# A nanobody against a bacterial DUF4336 protein

The target is a bacterial DUF4336 domain-containing protein, possibly represented here by a single domain. The site is a largely helical surface that mixes charged and nonpolar side chains.

Target: MAQLTPFGPGLWLLAAPLKMLGLQLGTRMTVIRLDDGSVVLHSPVVIDDTLAKEIEAIGPVRHIIAPNTFHHLYVGSARDHWPEARVYGPEALKKKRPDLRLDTYLNENADLPFASELQPVTIDGTLFHETVLVHKATKTLVSSDLLENFPDCDHLLTRIYLKVNGVYGKPGWSRILRLAYRDHKAARASMNRLLALDFDRVILAHGVPVERDAHDVIEASYKFLDS

Starting nanobody: QVQLVESGGGLVQVGGSLRLSCVVSGSIPSRNVMGWYRQAPGKRREMVADINDNGNPNYAGSVKGRFTISRDNAKKTSYLQMNNVKPEDTGVYYCRLWSGGSYWGQGTQVTVSS

Predicted complex (target, then binder):
């Protein structure tokens, strides 16, 4: 049984379990095939030999991305399978993961070999240090910690947390995570740049991807930066 | 092919007013951000204000309440109205167009004198 789920031309997803402080929030890897046939792994999950073979059937892995200072846990495991792949992550990750060699610092100004296909935007003014990527061919925003969407949740504690934070039953950005937005003016400037890009779908780490009207959903979710 | 031309810079007295303009030539996507940045000698370029294609502005804290950004989409022009200027407002002012990449103007000097 294939583990990867297709998500339009050149995109595949794999959700995996993840607990954070007793909350069952999950996580997600995005697999991206570039026009040259090489593969990008965004926010890797645990990769066993079966999954590695499934990924290799898509193409050679050349790029491994830690998109922020929180979604880096399995980048080392991914690198063990593909030691020649380049590893990308925010400079701020260097202090948190000194064991992880970053080959290229990830930001919107970096000289990235995939930038013509994956438009980077760095969300400034936050503790996440996230750079998101717009996959131009499918109008899909590839993110980790920019939006949450839990239409349902079986775990009682997690459901209560999601309801209190306003991200249960509808997509949004949780009220508690807004506290990580330390400079609203810088973050608003970054969101304005992101919202000037063309996308209508969003991939996220925690919850279910938003497959339509994602531009409007992101715009609405970030109105809190204006007060 | 996309070019940005600033105008309106010059000498202004403390507490005075100055209006900067930036005209964009060439074809640009309808979704974009127009902005103004400034650079004082020996300092990094900093954001002053930006405005999206819907006309929603965003200001640096140092200029909020004193400066107003606006745009005219038909003329492909952004404006920065600088009121109650201070000596720290002195610098080279650059306009920026962002539409998946950045285009920058050549800059216009603003000098605030006492």
């Amino acid at each position: 049984m294939a583990q990867l789920t297709p998500f339009g031309p050149g995109l595949w997803l794999l959700a995996a379990p993840l607990k954070m402080l007793g909350l069952q929030l999950g996580t997600r890897m995005t697999v991206i095939r570039l026009d040259d046939g090489s593969v990008v792994l965004h926010s890797p999950v645990v990769i066993d030999d079966t999954l590695a073979k499934e990924i290799e059937a898509i193409g050679p892995v050349r790029h491994i991305i830690a998109p922020n200072t929180f979604h880096h846990l399995y980048v080392g495991s991914a690198r063990d399978h593909w030691p020649e792949a380049r590893v990308y992550g925010p400079e701020a990750l260097k202090k948190k993961r000194p064991d992880l060699r970053l080959d290229t610092y990830l930001n919107e100004n970096a000289d990235l070999p995939f930038a013509s296909e994956l438009q980077p935007v760095t969300i400034d003014g936050t503790l996440f240090h996230e750079t998101v990527l717009v996959h131009k061919a499918t109008k899909t925003l590839v993110s980790s910690d920019l939006l949450e969407n839990f239409p349902d949740c079986d775990h009682l504690l997690t459901r209560i947390y999601l309801k209190v934070n306003g991200v249960y039953g509808k997509p949004g950005w949780s009220r508690i995570l807004r506290l990580a937005y330390r400079d609203h003016k810088a973050a608003r400037a970054s969101m304005n740049r992101l919202l000037a890009l063309d996308f209508d779908r969003v991939i996220l780490a925690h919850g279910v991807p938003v497959e339509r009207d994602a531009h409007d959903v992101i715009e609405a979710s970030y109105k809190f930066l204006d007060s | 092919q996309v070019q940005l031309v600033e105008s309106g810079g010059g000498l202004v007295q403390v507490g005075g007013s100055l209006r900067l303009s930036c005209v964009v030539s060439g074809s640009i996507p309808s979704r974009n951000v127009m902005g103004w940045y400034r650079q004082a000698p020996g300092k990094r370029r900093e954001m002053v204000a930006d405005i999206n294609d819907n006309g929603n502005p965003n200001y640096a804290g140092s200029v909020k309440g004193r400066f107003t950004i606006s745009r005219d989409n038909a003329k492909k022009t952004s404006y920065l109205q600088m009121n109650n200027v201070k000596p720290e407002d002195t610098g080279v002012y650059y306009c920026r167009l962002w539409s998946g990449g950045s285009y920058w103007g050549q800059g216009t000097q603003v000098t605030v004198s006492s």

None of these binders has been made or assayed, so every structure and outcome is a prediction. Numbering runs sequentially along each chain, without an antibody scheme.

Initially, the binder's R31 lies against target A196 and H215, while its V33 and D50 meet N192. Its W98 rests on target R193, and its N58 hydrogen-bonds to the backbone of K185.

## 1. N52→Q

Carrying N52→Q in CDR2, the binder forms a predicted interaction far stronger than the starting design's. Asparagine only grazes target N192, whereas the longer glutamine lies against it and hydrogen-bonds to it. The pose also shifts: binder D50 releases N192, V33 gains target R193, and R31 leaves A196 and H215 for L195 and a salt bridge with E219. The gain may owe much to this rearrangement. The change is kept.

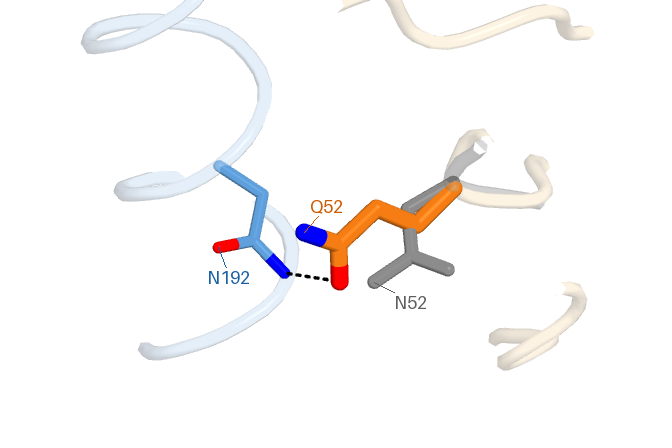
N52→Q beside target N192, with the old binder laid onto the new pose, the old side chain gray, the new one orange and target residues blue. In every panel, a dashed line is a polar contact in that particular model; the discussion ignores those that don't recur across predictions.

## 2. R31→E/S102→T

Benchmarked against the best design so far, R31→E/S102→T ranks far lower for predicted binding. The variant cannot be placed reliably. Glutamate in CDR1 would face target E219 with a like charge, a plausible cause, though threonine may also disturb the binder serine's contact with target Q119. Both changes are dropped.

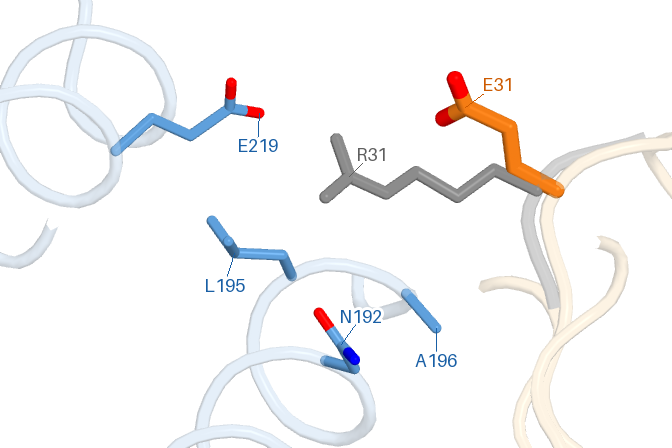
R31→E laid onto the earlier pose, near target N192, L195, A196 and E219.

## 3. W98→Y/G100→R

If W98→Y/G100→R is made in CDR3, the binder is expected to bind better. Tyrosine gives up target V121 but still lies against E108, R193 and L197, and it hydrogen-bonds to E108 as binder Y37 stops doing so. Arginine keeps glycine's backbone bond to target A196 and trades the one to D198 for side-chain packing. Either change could be responsible, and both carry forward.

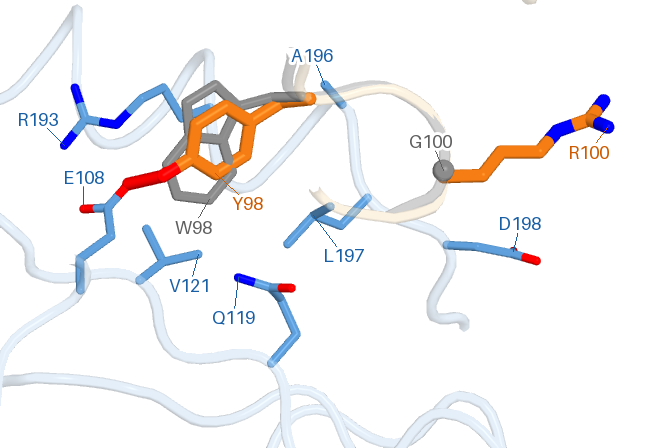
W98→Y/G100→R among target E108, V121, R193, A196, L197 and D198.

## 4. Y98→K

With Y98→K, predicted binding falls far below the best design so far. The binder adopts a different pose, in which lysine merely brushes target P83, E84, A85 and D103. A flexible cation apparently cannot replace a ring lying against both R193 and L197, even with acidic E108 nearby. Tyrosine stays.

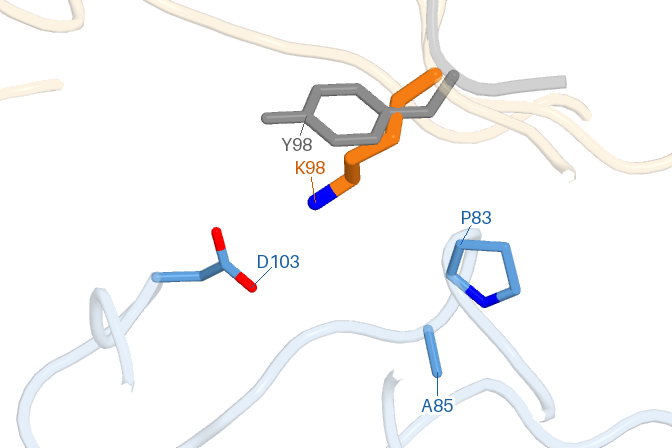
Y98→K near target P83, A85 and D103, with the old binder laid onto the new pose.

## 5. R31→L/P57→I

Carrying R31→L/P57→I, the binder forms a far weaker modelled interaction than the best design so far. Leucine touches target A196 but forfeits L195 and the E219 salt bridge. In CDR2, isoleucine skims target K185 just as proline does. Binder R96 gains a salt bridge to E108, while Y98 loses its packing there. The missing E219 pairing is a likely but unisolated cause, and neither change is kept.

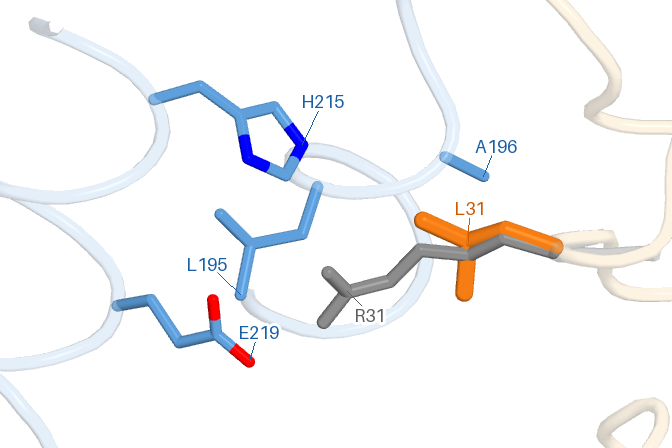
R31→L near target L195, A196, H215 and E219.

## 6. R100→K

Set against the best design so far, R100→K ranks about equally for predicted binding. Lysine preserves the backbone bond to target A196 and the packing against D198, and adds a backbone bond to D198. Either long, basic side chain seems to suit this acidic neighbor. Arginine remains.

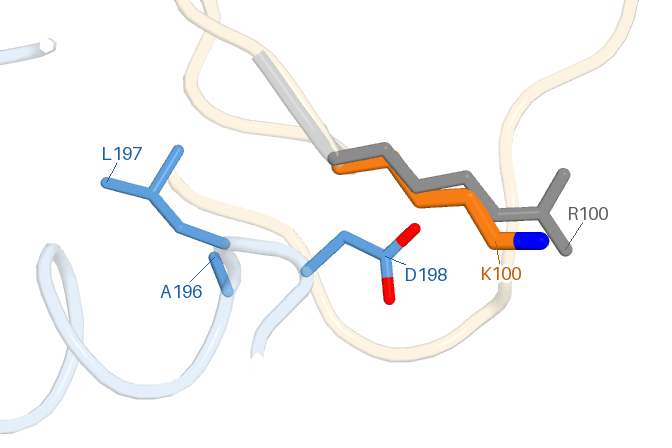
R100→K beside target A196, L197 and D198.

## 7. S102→L

If S102→L is made in CDR3, the binder is expected to bind worse. Leucine extends serine's contact with target Q119 to L197. However, binder R96 loses its hydrogen bond to N109 and Y98 its packing against E108, while Y37 regains a bond to E108. The added bulk may unsettle the loop, and serine stays.

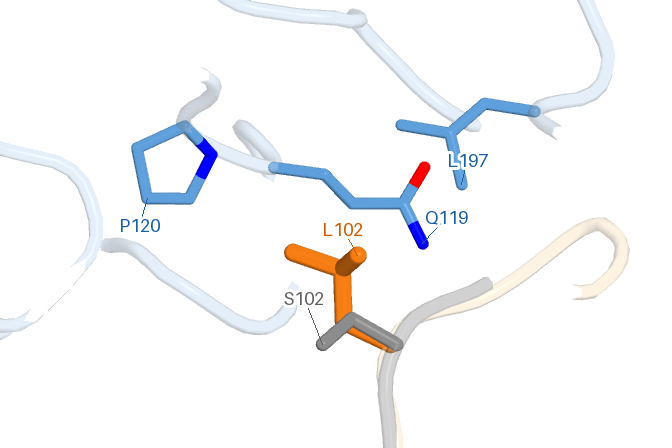
S102→L beside target Q119, P120 and L197.

## 8. D50→Y

D50→Y in CDR2 sends predicted binding far below the best design so far. Aspartate forms a salt bridge with target R193; tyrosine lies against that arginine and hydrogen-bonds to it and to E108. Binder Y37 gains a bond to N109, but framework R44 loses its salt bridge to target E91. Neutral contacts seem a poor exchange for charge pairs here, and aspartate stays.

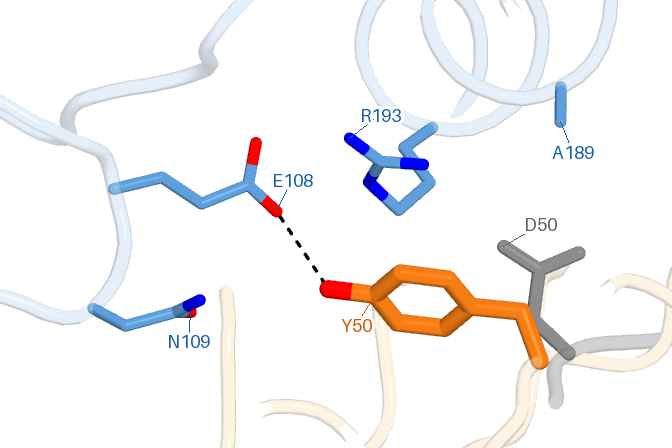
D50→Y among target E108, N109, A189 and R193.

## 9. V33→E/N58→F

Carrying V33→E/N58→F, the binder has a far weaker predicted interaction than the best design so far. No trustworthy binding mode emerges. Valine in CDR1 had nestled against target N192 and R193, and asparagine in CDR2 against A189. Burying a carboxylate near binder D50 could be costly, but phenylalanine may also contribute. Both are discarded.

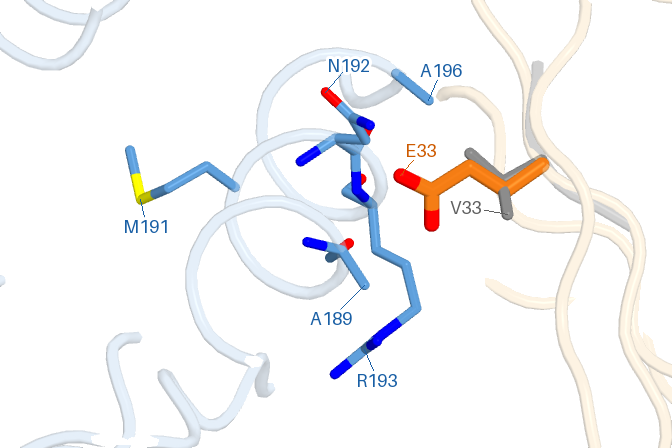
V33→E laid onto the earlier pose, near target A189, N192, R193 and A196.

## 10. R31→Y/S99→G

Compared with the best design so far, R31→Y/S99→G ranks far lower for predicted binding. Its placement is uncertain. Tyrosine cannot reproduce the salt bridge to target E219. Serine makes only slight contact with target A196, though glycine could loosen CDR3. Neither change is retained.

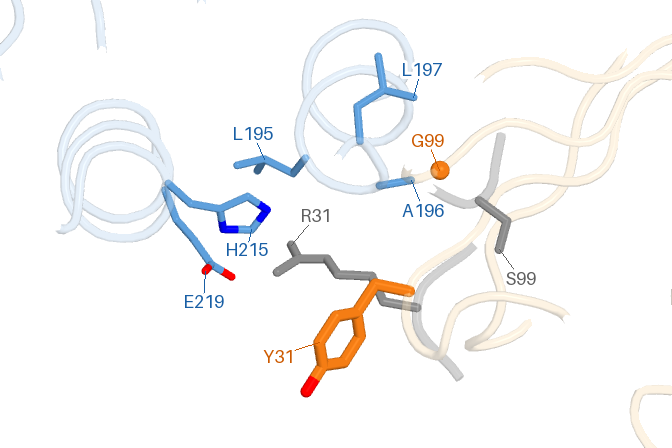
R31→Y/S99→G laid onto the earlier pose, near target L195, A196, L197 and E219.

## 11. S102→G

If S102→G is made, the binder is expected to bind far worse. Glycine scarcely reaches target Q119 and L197. As with leucine, binder R96 loses its bond to N109 while Y37 bonds to E108. Since both a larger and a smaller residue do this, serine may help hold the loop's shape. It stays.

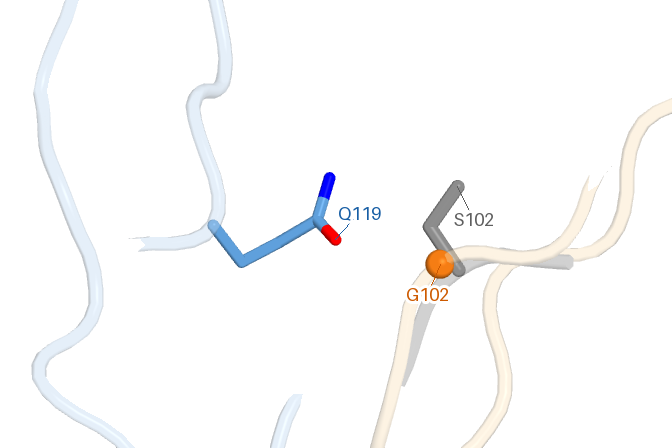
S102→G beside target Q119.

## 12. R31→M/R96→Y

With R31→M/R96→Y, predicted binding is far down on the best design so far. The complex cannot be modelled with confidence. Methionine lacks the charge to pair with target E219, and tyrosine in CDR3 removes the arginine that hydrogen-bonds to target N109 and the E108 backbone. Either loss could matter, and both arginines stay.

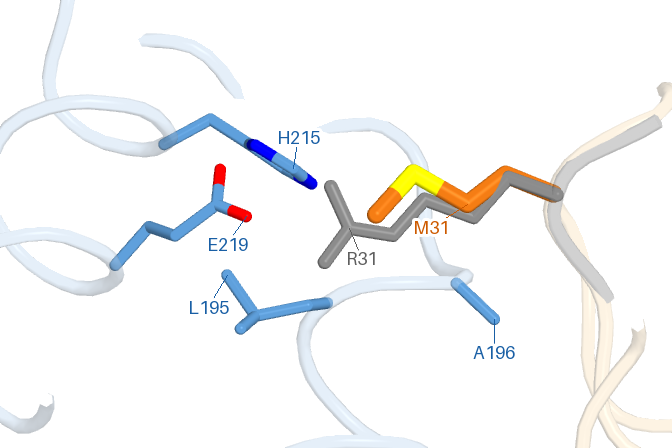
R31→M laid onto the earlier pose, near target L195, A196, H215 and E219.

## 13. R100→Y

Carrying R100→Y, the binder forms a far weaker computed interaction than the best design so far. Tyrosine makes the same backbone bonds to target A196 and D198 as lysine and also lies against D198, so these contacts do not explain the drop. The lost positive charge may, as may binder Y98's lost packing against E108. The change is dropped.

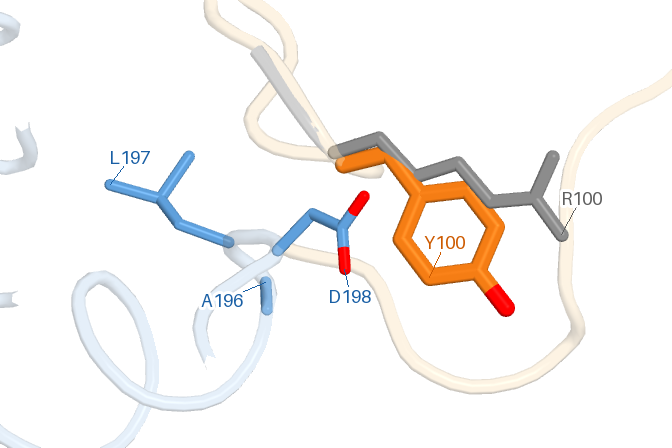
R100→Y beside target A196, L197 and D198.

## 14. G101→D

Benchmarked against the best design so far, G101→D in CDR3 ranks higher for predicted binding. Glycine only skirts target L197, whereas aspartate reaches K136 and forms a salt bridge. This new charge pair appears to outweigh binder R100's lost packing against D198. The change carries forward.

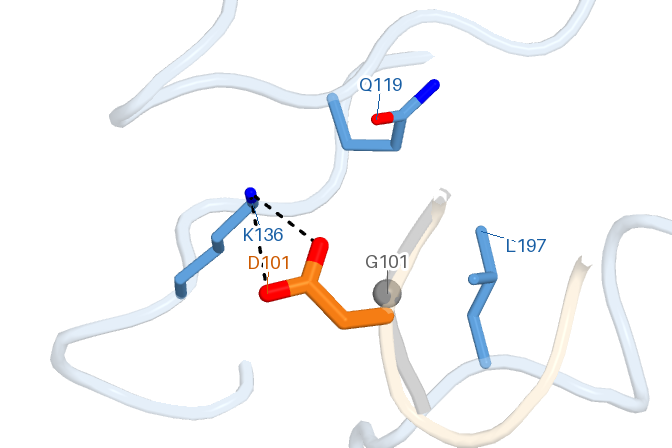
G101→D near target Q119, K136 and L197.

## 15. Q52→N/N58→Y

If Q52→N/N58→Y is made, the binder is expected to bind better. Restoring asparagine at 52 surrenders the hydrogen bond to target N192. Tyrosine at 58 broadens the contact with A189 to include K185 and A186, a helical patch of methyl and methylene groups well suited to a ring. That packing is the likelier benefit, although untested alone. Both changes are kept.

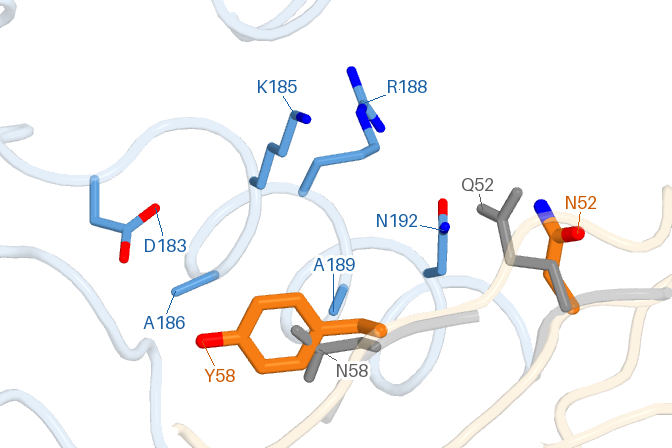
Q52→N/N58→Y near target K185, A186, A189 and N192.

## 16. Y98→W/R100→Y

Y98→W/R100→Y leaves predicted binding below the best design so far. Tryptophan still lies against target E108, R193 and L197, but the hydrogen bond to E108 passes to binder Y37. Tyrosine at 100 keeps the backbone bonds and adds packing against D198. It fared poorly alone in step 13, so tryptophan need not be the cause. Both are dropped.

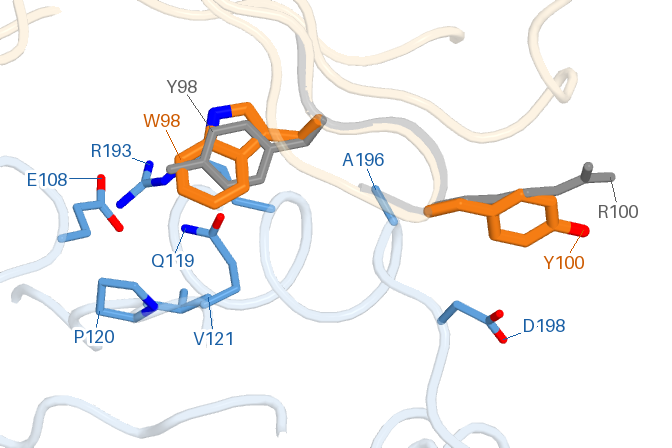
Y98→W/R100→Y among target E108, V121, R193, A196 and D198.

## What the target favors

The best design overall comes from step 15 and differs from the start by N58→Y/W98→Y/G100→R/G101→D. It has a confidently modelled interface and far better predicted binding than the start.

Final nanobody: QVQLVESGGGLVQVGGSLRLSCVVSGSIPSRNVMGWYRQAPGKRREMVADINDNGNPYYAGSVKGRFTISRDNAKKTSYLQMNNVKPEDTGVYYCRLYSRDSYWGQGTQVTVSS

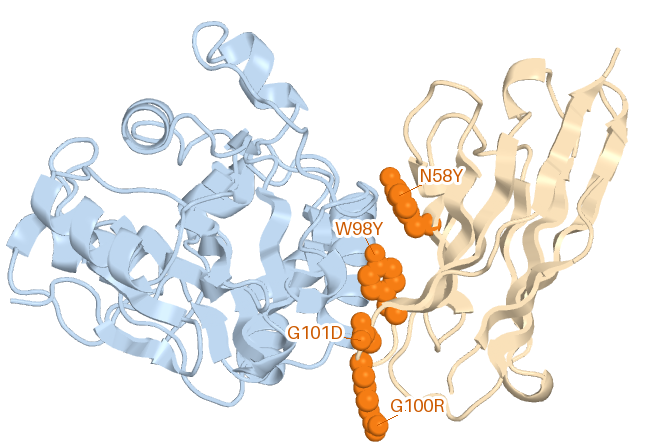
The final complex, with the target pale blue, the binder pale orange and side chains that differ from the start as orange spheres.

The predictions favor charge pairs around a patch of close packing. Binder R31 pairs with target E219, R44 with E91, D50 with R193 and D101 with K136, while R96 hydrogen-bonds to N109 and the E108 backbone. Tyrosine suits binder position 98, against target E108, R193 and L197, and apparently position 58, along K185, A186 and A189. Binder V33 fits against N192 and R193. Position 100 bonds through its backbone but prefers arginine or lysine to tyrosine, and 102 favors serine. Glutamine at 52 helps early but is dispensable alongside Y58.

The predictions disfavor lysine at 98, tyrosine at 50 or 100, and leucine or glycine at 102, even where these add contacts. Replacing R31 also looks risky: every such variant fares far worse, although each carries a second change.